Scientist: The target is bacterial beta-phosphoglucomutase. Which site are we looking at?

Colleague: An exposed strand near its C-terminus and the neighbouring helical surface. Structures and outcomes here are a model's predictions, not laboratory measurements.

Scientist: The target sequence is MKNKLAIFDLDGTLFDTKQVNYQAYRDALGRYSIELSEEYFFSNCFGRYYKDFLSEIVKDTLLIEKVHLVKKNIYSKMLDKSKKNIHLFNFIEAIREDYYIAIVTTASRKNTMDILEYYGYETYFDMIVTAEDVINMKPYPDGFLYVMKRFNINAENTSIFEDSPIGIEAAKDTGAAVFTVNQF

The starting minibinder is VITINFDDEEEMMEELDRIFDFLEHNPTLDDIILNFPDDDDDEDESEEEREERYQLFANGFRRIMELRARKR

Backbone model:
């Protein structure tokens, strides 16, 4: 029985998905005649929960959900524009014999499984927590705490790997060790 | 803030040693930043050498977590 836990963010940590997410949202918004620039998306949207950033672009709540649904369906067609963090995956392989390995992401379950399946990792992680599994998104620590509680592993034995300011804020609130992953 | 660079084994081990020393004297760990090399391969590095470098970091990581847990 493992007594140590490593938790990883998905977007920007395990995979570079900036172009995948940008092009999926650009095309989804384009169906409703709404433009989305690359600069705006990378600076203001990437890494954030869709309700938070789309509400700044689209005022109609029903349209936000329609855009998000369309984006979720486009995402899998854009996966050739993603990049795996091979170095981080090699590290995970080196520690997984004595660590539980989990994902906590603001991404939808569909898109999380889309990219994991694309790279052959659909059964690699011990637990996957997505936006649908928690009430409060990052910067609240809810997803991280959920994993820690599920495995009954305290903060002293937990490490969290993140790339975004809101994810790092959430991670620090758990008391776990926080490792910031730079661009790859 | 302590930055670990995976480009150079000697530099990586020096950064890890500084973290170990810090943890011997402090109950908390500052932010650790992980810099991974671009997919630019070291042309002279064999697959076995690359695996050894990841194992060295993994063992350093394990020691970081052990030292941190003992102080808490």
């Amino acid at each position: 029985m493992k007594n140590k836990l490593a938790i990883f963010d998905l977007d920007g940590t395990l995979f570079d998905t900036k172009q995948v997410n940008y092009q999926a949202y650009r095309d989804a918004l384009g169906r409703y005649s709404i433009e989305l620039s690359e600069e705006y998306f990378f600076s203001n949207c990437f890494g954030r929960y869709y309700k938070d950033f789309l509400s700044e672009i689209v005022k109609d709540t029903l349209l936000i959900e329609k855009v998000h649904l369309v984006k979720k369906n486009i995402y899998s067609k854009m996966l050739d524009k993603s990049k795996k963090n091979i170095h981080l995956f090699n590290f995970i392989e080196a520690i997984r014999e004595d660590y539980y390995i989990a994902i906590v992401t603001t991404a939808s379950r569909k898109n999380t499984m889309d990219i994991l399946e694309y790279y052959g990792y659909e059964t690699y992680f011990d637990m996957i927590v997505t936006a649908e599994d928690v009430i409060n998104m990052k910067p609240y620590p809810d997803g991280f705490l959920y994993v820690m509680k599920r495995f009954n592993i305290n903060a002293e034995n937990t490490s969290i790997f993140e790339d975004s300011p809101i994810g790092i804020e959430a991670a620090k609130d758990t008391g776990a060790a926080v490792f910031t992953v730079n661009q790859f | 803030v302590i930055t670990i660079n995976f480009d150079d084994e000697e530099e990586m081990m020096e950064e890890l040693d500084r973290i170990f020393d810090f943890l011997e004297h402090n109950p908390t760990l500052d932010d650790i930043i992980l810099n991974f090399p671009d997919d630019d391969d070291d042309e002279d590095e064999s697959e076995e050498e690359r695996e050894e470098r990841y194992q060295l970091f993994a063992n350093g990581f394990r020691r970081i977590m052990e030292l941190r847990a003992r102080k808490r």

Colleague: Residues numbered up to 72 are the binder's unless I say otherwise; higher numbers are the target's. Each round modifies the incumbent, the best design so far.

Scientist: Do serine in place of Asp31, leucine in place of Phe36 and alanine in place of Arg68 strengthen binding?

Colleague: No, predicted binding gets far weaker. The original residues provide a salt bridge to Lys172, loop packing against His87, Leu88 and Val181, and hydrogen bonds from the helix to the target's backbone. The variant has no reliable placement, so blame is unclear.

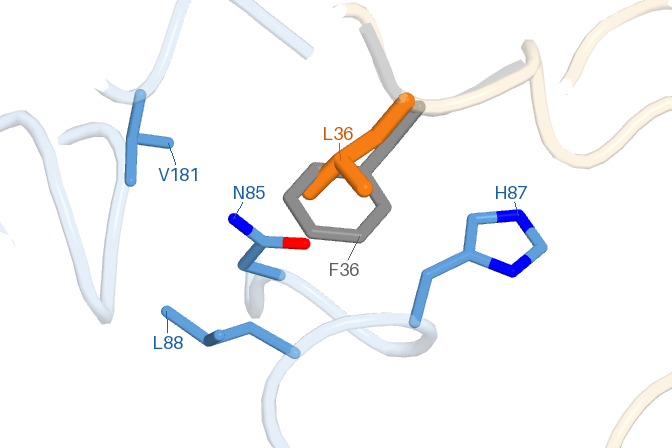
Leucine in place of Phe36 near His87, Leu88 and Val181, with the old side chain gray, the new orange and target residues blue. Here and below, any dashes link polar atoms that lie close in one sampled model; a bond that most other predictions lack is treated as absent in the text.

Scientist: Is the variant with glutamate in place of Ile32, methionine in place of Phe36 and tyrosine in place of Arg68 worse?

Colleague: Yes, it is predicted to be far worse, again without a dependable arrangement. Ile32, on the binder's pairing strand, rests against Phe179, where a charge may be unwelcome.

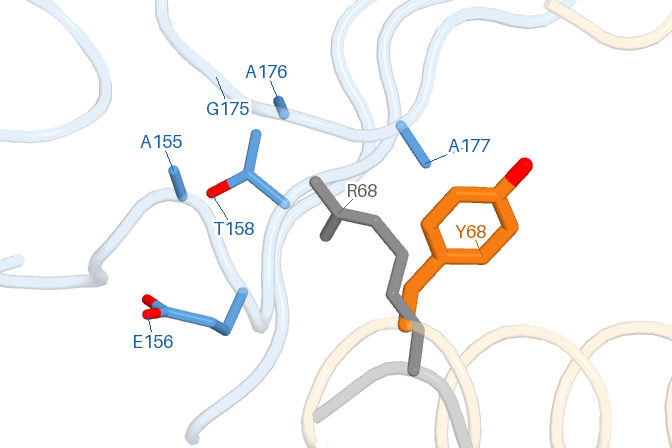
Tyrosine in place of Arg68 near target Ala155, Gly175 and Ala177.

Scientist: How would you label isoleucine in place of Ala58 with glutamine in place of Arg72?

Colleague: Beneficial in the prediction, and this becomes the incumbent. Helix position 58 still meets Phe91 and Ala94, and a larger hydrophobic group may fill that space better. The terminal residue gives up only a glancing touch on Glu156, while Phe36 gains hydrogen bonds to Gln183.

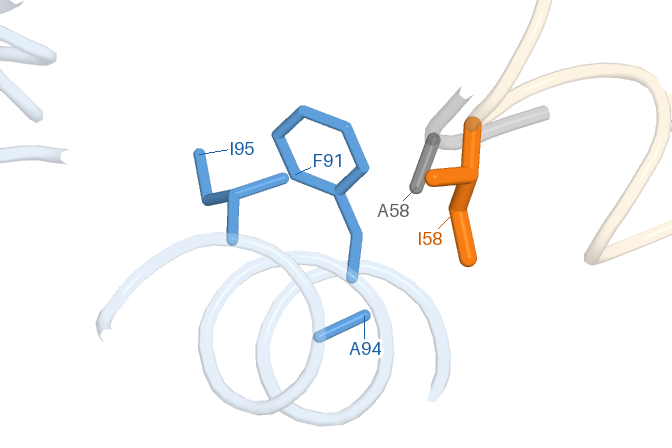
Isoleucine in place of Ala58 beside target Phe91, Ala94 and Ile95.

Scientist: Do proline in place of Asp31, isoleucine in place of Leu34 and threonine in place of Asp38 strengthen binding?

Colleague: Yes, predicted binding strengthens, and all three carry forward. Both loop positions surrender salt bridges: Pro31 now lies against Lys172 and Val178, and Thr38 against Gln183 and Phe184, with a backbone hydrogen bond to Lys83. Ile34 keeps leucine's contacts with Phe161 and Phe179, and its branching suits a strand. The credit can't be divided.

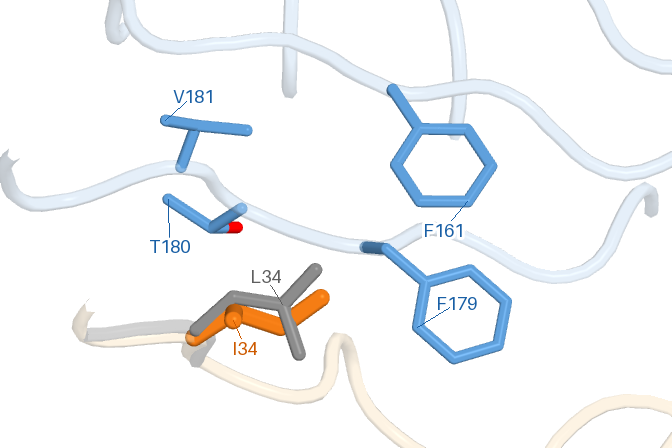
Isoleucine in place of Leu34 near target Phe161 and Phe179.

Scientist: Is threonine in place of Pro37 with tyrosine in place of Ile64 worse than the incumbent?

Colleague: Yes, far worse in the model. Helix position 64 still reaches Phe179, but position 37 leaves His87 and its loop neighbours lose hydrogen bonds. Proline's rigidity may hold that loop in shape.

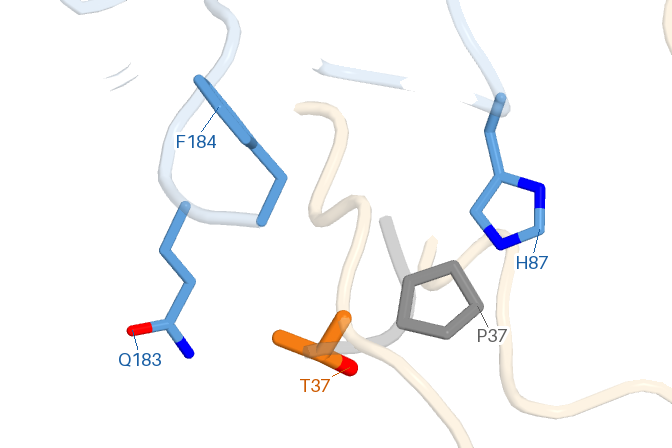
Threonine in place of Pro37 with target His87, Gln183 and Phe184.

Scientist: Which label fits valine in place of Ile32, leucine in place of Phe36 and histidine in place of Phe61?

Colleague: Strongly detrimental, as predicted. Leu36 loses phenylalanine's packing and bonds to Thr180 and Asn182 instead of Gln183, while Val32 loses Thr180 and Phe179, suggesting a slipped strand. On the helix, His61 gives up Ile95 and Phe161 but hydrogen-bonds to Ser159.

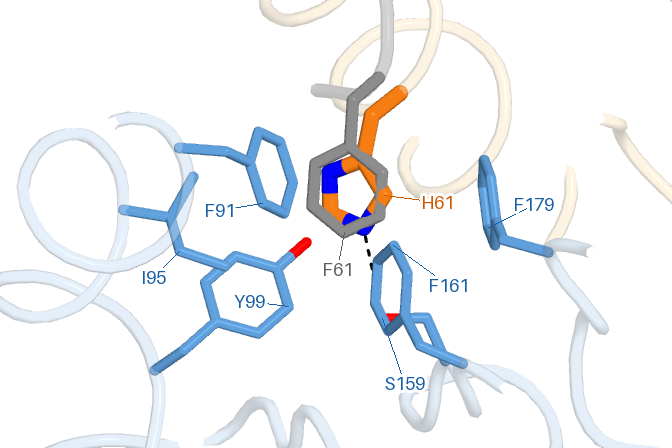
Histidine in place of Phe61 among target Phe91, Tyr99, Ser159 and Phe179.

Scientist: Do methionine in place of Ile34, tryptophan in place of Phe61 and phenylalanine in place of Gln72 strengthen binding?

Colleague: No, computed binding gets far weaker. Positions 34 and 61 keep their partners and Phe72 gains Glu156, so contacts explain little. Ile64 does leave Phe179, and Arg62 approaches the target's similarly charged Lys4; perhaps tryptophan's bulk nudges the helix.

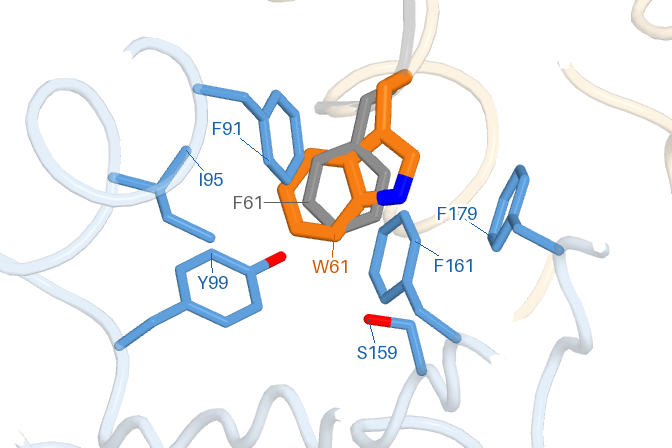
Tryptophan in place of Phe61 among target Phe91, Ile95, Phe161 and Phe179.

Scientist: Is glutamate in place of Ile32, valine in place of Ile33 and tyrosine in place of Gln72 a worse combination?

Colleague: Yes, far worse by prediction. Glu32 loses Phe179 and its backbone pairing with Val178 and Thr180, and strand position 33 moves from Asn182 to Thr180. Tyr72 reaches Glu156, but the strand seems to be loosening.

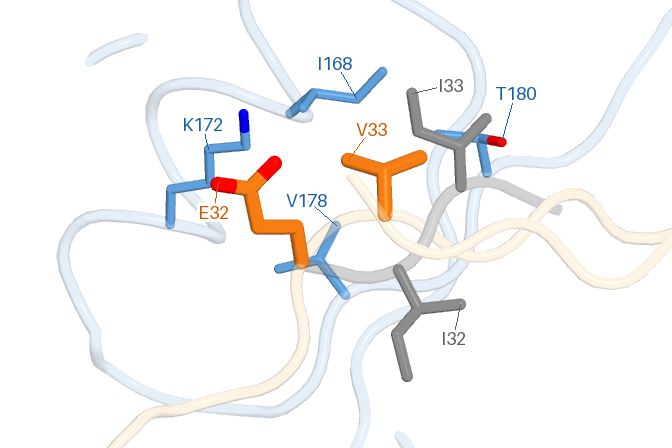
Glutamate in place of Ile32 and valine in place of Ile33 near target Val178 and Thr180, with the old binder overlaid on the new pose.

Scientist: Beneficial, detrimental or neutral: valine in place of Ile32, alanine in place of Glu43 and histidine in place of Phe61?

Colleague: About neutral in the prediction, so the incumbent stays. Val32 keeps isoleucine's contacts, and helix position 43 has no lasting partner either way. His61 again trades some packing for Ser159. Both recurring replacements can be tolerated, which casts suspicion on Leu36 in round six.

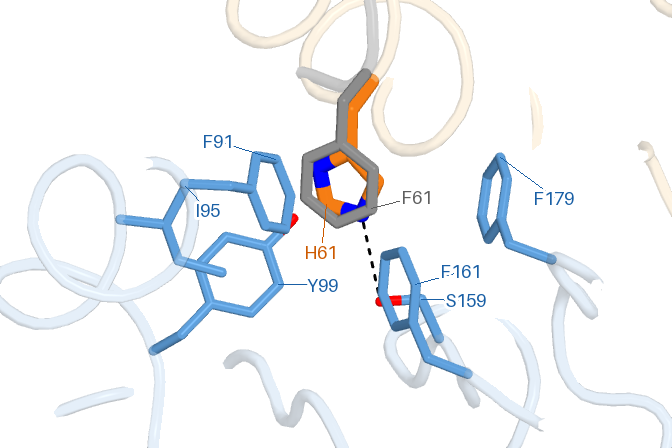
Histidine in place of Phe61 near target Ile95, Ser159 and Phe161.

Scientist: Do aspartate in place of Pro31, methionine in place of Phe36 and leucine in place of Pro37 strengthen binding?

Colleague: No, modelled binding gets much weaker. Asp31 restores the Lys172 salt bridge, but Met36 retains only Leu88, and Leu37 loses His87. A flexible chain probably substitutes poorly for the broad ring.

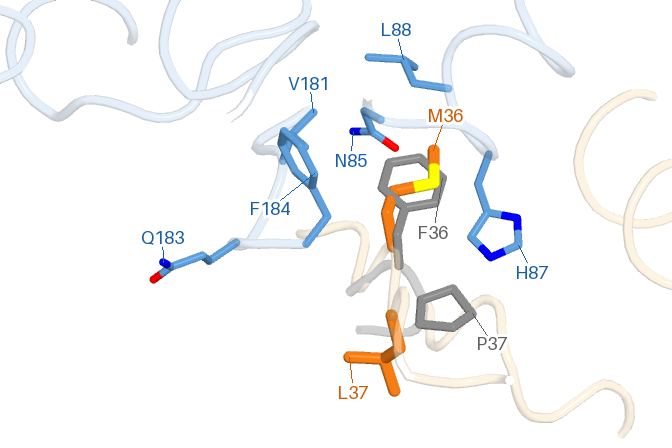
Methionine in place of Phe36 and leucine in place of Pro37 near target His87, Leu88 and Phe184.

Scientist: Is the variant with methionine in place of Ile32, glutamine in place of Asn35 and leucine in place of Thr38 worse?

Colleague: Yes, predicted to be far worse. The binder shifts: Met32 loses its pairing and only brushes Val178, Gln35 lacks asparagine's hydrogen bond to Asn182, and Leu38 moves from Gln183 and Phe184 to His87. Ile34 now pairs with Val178, suggesting a strand out of register.

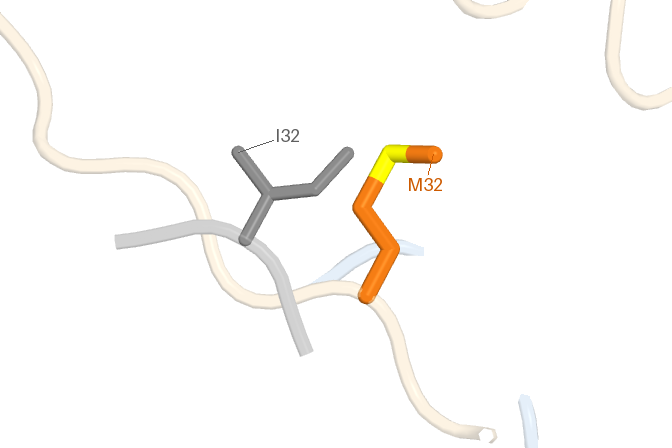
Methionine in place of Ile32, with the old binder overlaid on the new pose and no target residue close enough to draw.

Scientist: What label goes to valine in place of Ile32 with leucine in place of Phe36?

Colleague: Strongly detrimental in the model. Val32 preserves its contacts, whereas Leu36 keeps His87 and Leu88 but loses Val181, Gln183 and Phe184. The missing ring is the likelier cause.

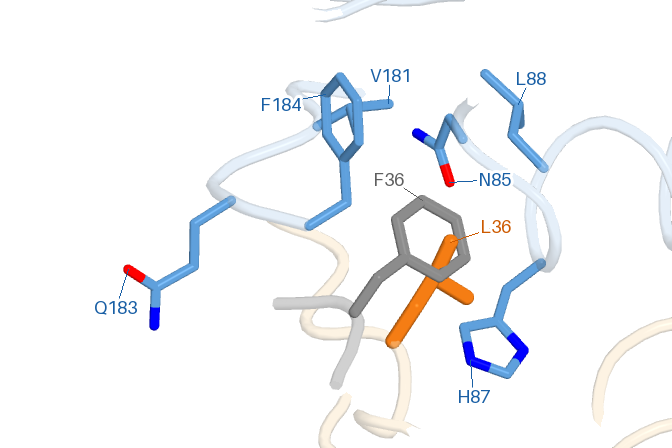
Leucine in place of Phe36 near target His87, Leu88, Val181 and Phe184.

Scientist: Do leucine in place of Pro31, valine in place of Ile32 and tryptophan in place of Phe61 strengthen binding?

Colleague: No, expected binding gets far weaker. Leu31 exchanges Lys172 for Thr180, and Val32 loses its bond to Val178. Trp61 keeps its partners, but Arg62 again nears the target's Lys4, consistent with a crowded pocket displacing the helix.

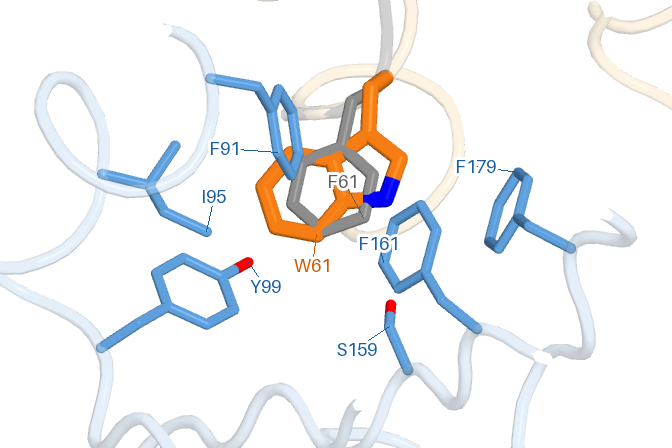
Tryptophan in place of Phe61 among target Phe91, Tyr99 and Phe179.

Scientist: Is valine in place of Ile32, threonine in place of Ile33 and methionine in place of Tyr54 worse than the incumbent?

Colleague: No, it is predicted to be better and takes over. Val32 and Thr33, both strand-friendly, keep the existing contacts. On the helix, Met54 gives up tyrosine's hydrogen bonds to His87 and Asn90 and nestles against His87 and Phe91, while Asp42 now bonds to His87. That packing may help, though no replacement is isolated.

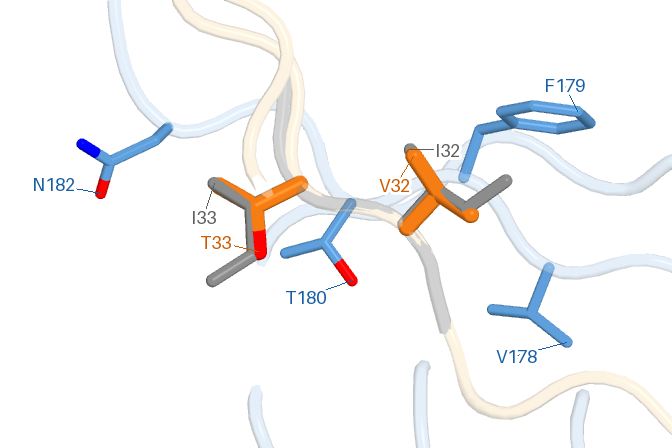
Valine in place of Ile32 and threonine in place of Ile33 along target Val178, Phe179, Thr180 and Asn182.

Scientist: How would you label histidine in place of Thr33 with threonine in place of Arg68?

Colleague: Strongly detrimental, by prediction. His33 moves from Asn182 to Thr180. Thr68 touches Ala177 and Phe179 but seems too short for arginine's hydrogen bonds to the backbone of Ala155 and Gly175.

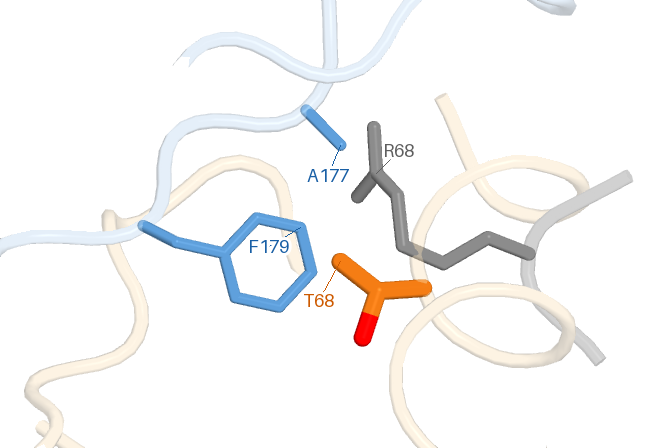
Threonine in place of Arg68 near target Ala177 and Phe179, with the old binder overlaid on the new pose.

Scientist: Do valine in place of Ile4 and leucine in place of Phe36 strengthen binding?

Colleague: No, predicted binding gets far weaker. Position 4, on the binder's first strand, has no persistent target contact before or after. Leu36 loses all of phenylalanine's contacts and Val32 leaves Phe179, again implicating the ring.

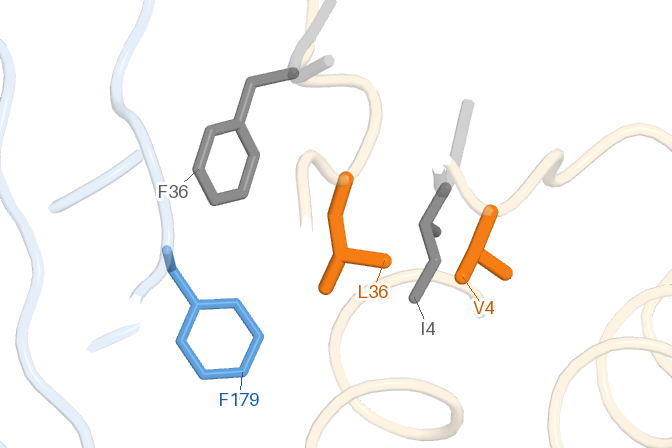
Leucine in place of Phe36 and valine in place of Ile4, with target Phe179 and the old binder overlaid on the new pose.

Scientist: Is leucine in place of Val32, aspartate in place of Phe36 and proline in place of Arg62 worse?

Colleague: Yes, far worse as modelled. The binder shifts, Leu32 loses Phe179 and Thr180, and Asp36 abandons His87 and Leu88 for Thr180 and Asn182. Pro62 forfeits the Asp98 salt bridge and the hydrogen bond to Ala94, and may distort its helix.

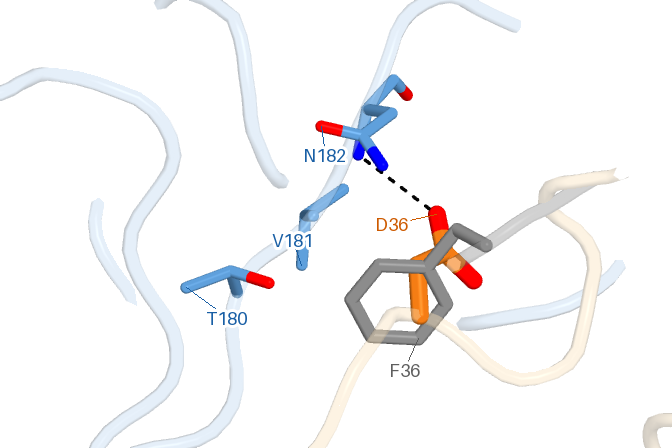
Aspartate in place of Phe36 near target Thr180, Val181 and Asn182, with the old binder overlaid on the new pose.

Scientist: Which design is best overall?

Colleague: Round fourteen's, which includes the replacements from rounds three and four. It is predicted to bind far better than the start, with a confidently modelled interface. Its sequence is VITINFDDEEEMMEELDRIFDFLEHNPTLDPVTINFPTDDDDEDESEEEREERMQLFINGFRRIMELRARKQ

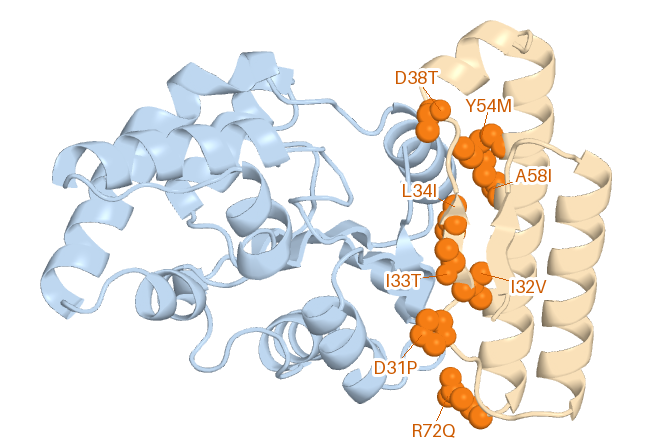
The final complex, with the target pale blue, the binder pale orange and side chains differing from the start as orange spheres.

Scientist: What does this target want from a binder?

Colleague: The predictions favor a strand paired in register along the target's Val178 to Asn182, with valine or isoleucine at binder position 32 and isoleucine at 34 against Phe179. They favor an aromatic anchor at 36, where every departure from phenylalanine comes in a far worse design, and prolines at 31 and 37. The helix does best with hydrophobic Met54, Ile58 and Phe61 around the target's Phe91, though histidine can be tolerated at 61, and with Arg62 and Arg68 reaching polar partners. They argue against charged or longer side chains at 32, tryptophan at 61 and proline at 62. Since the replacements come in groups, these single-position preferences remain inferences.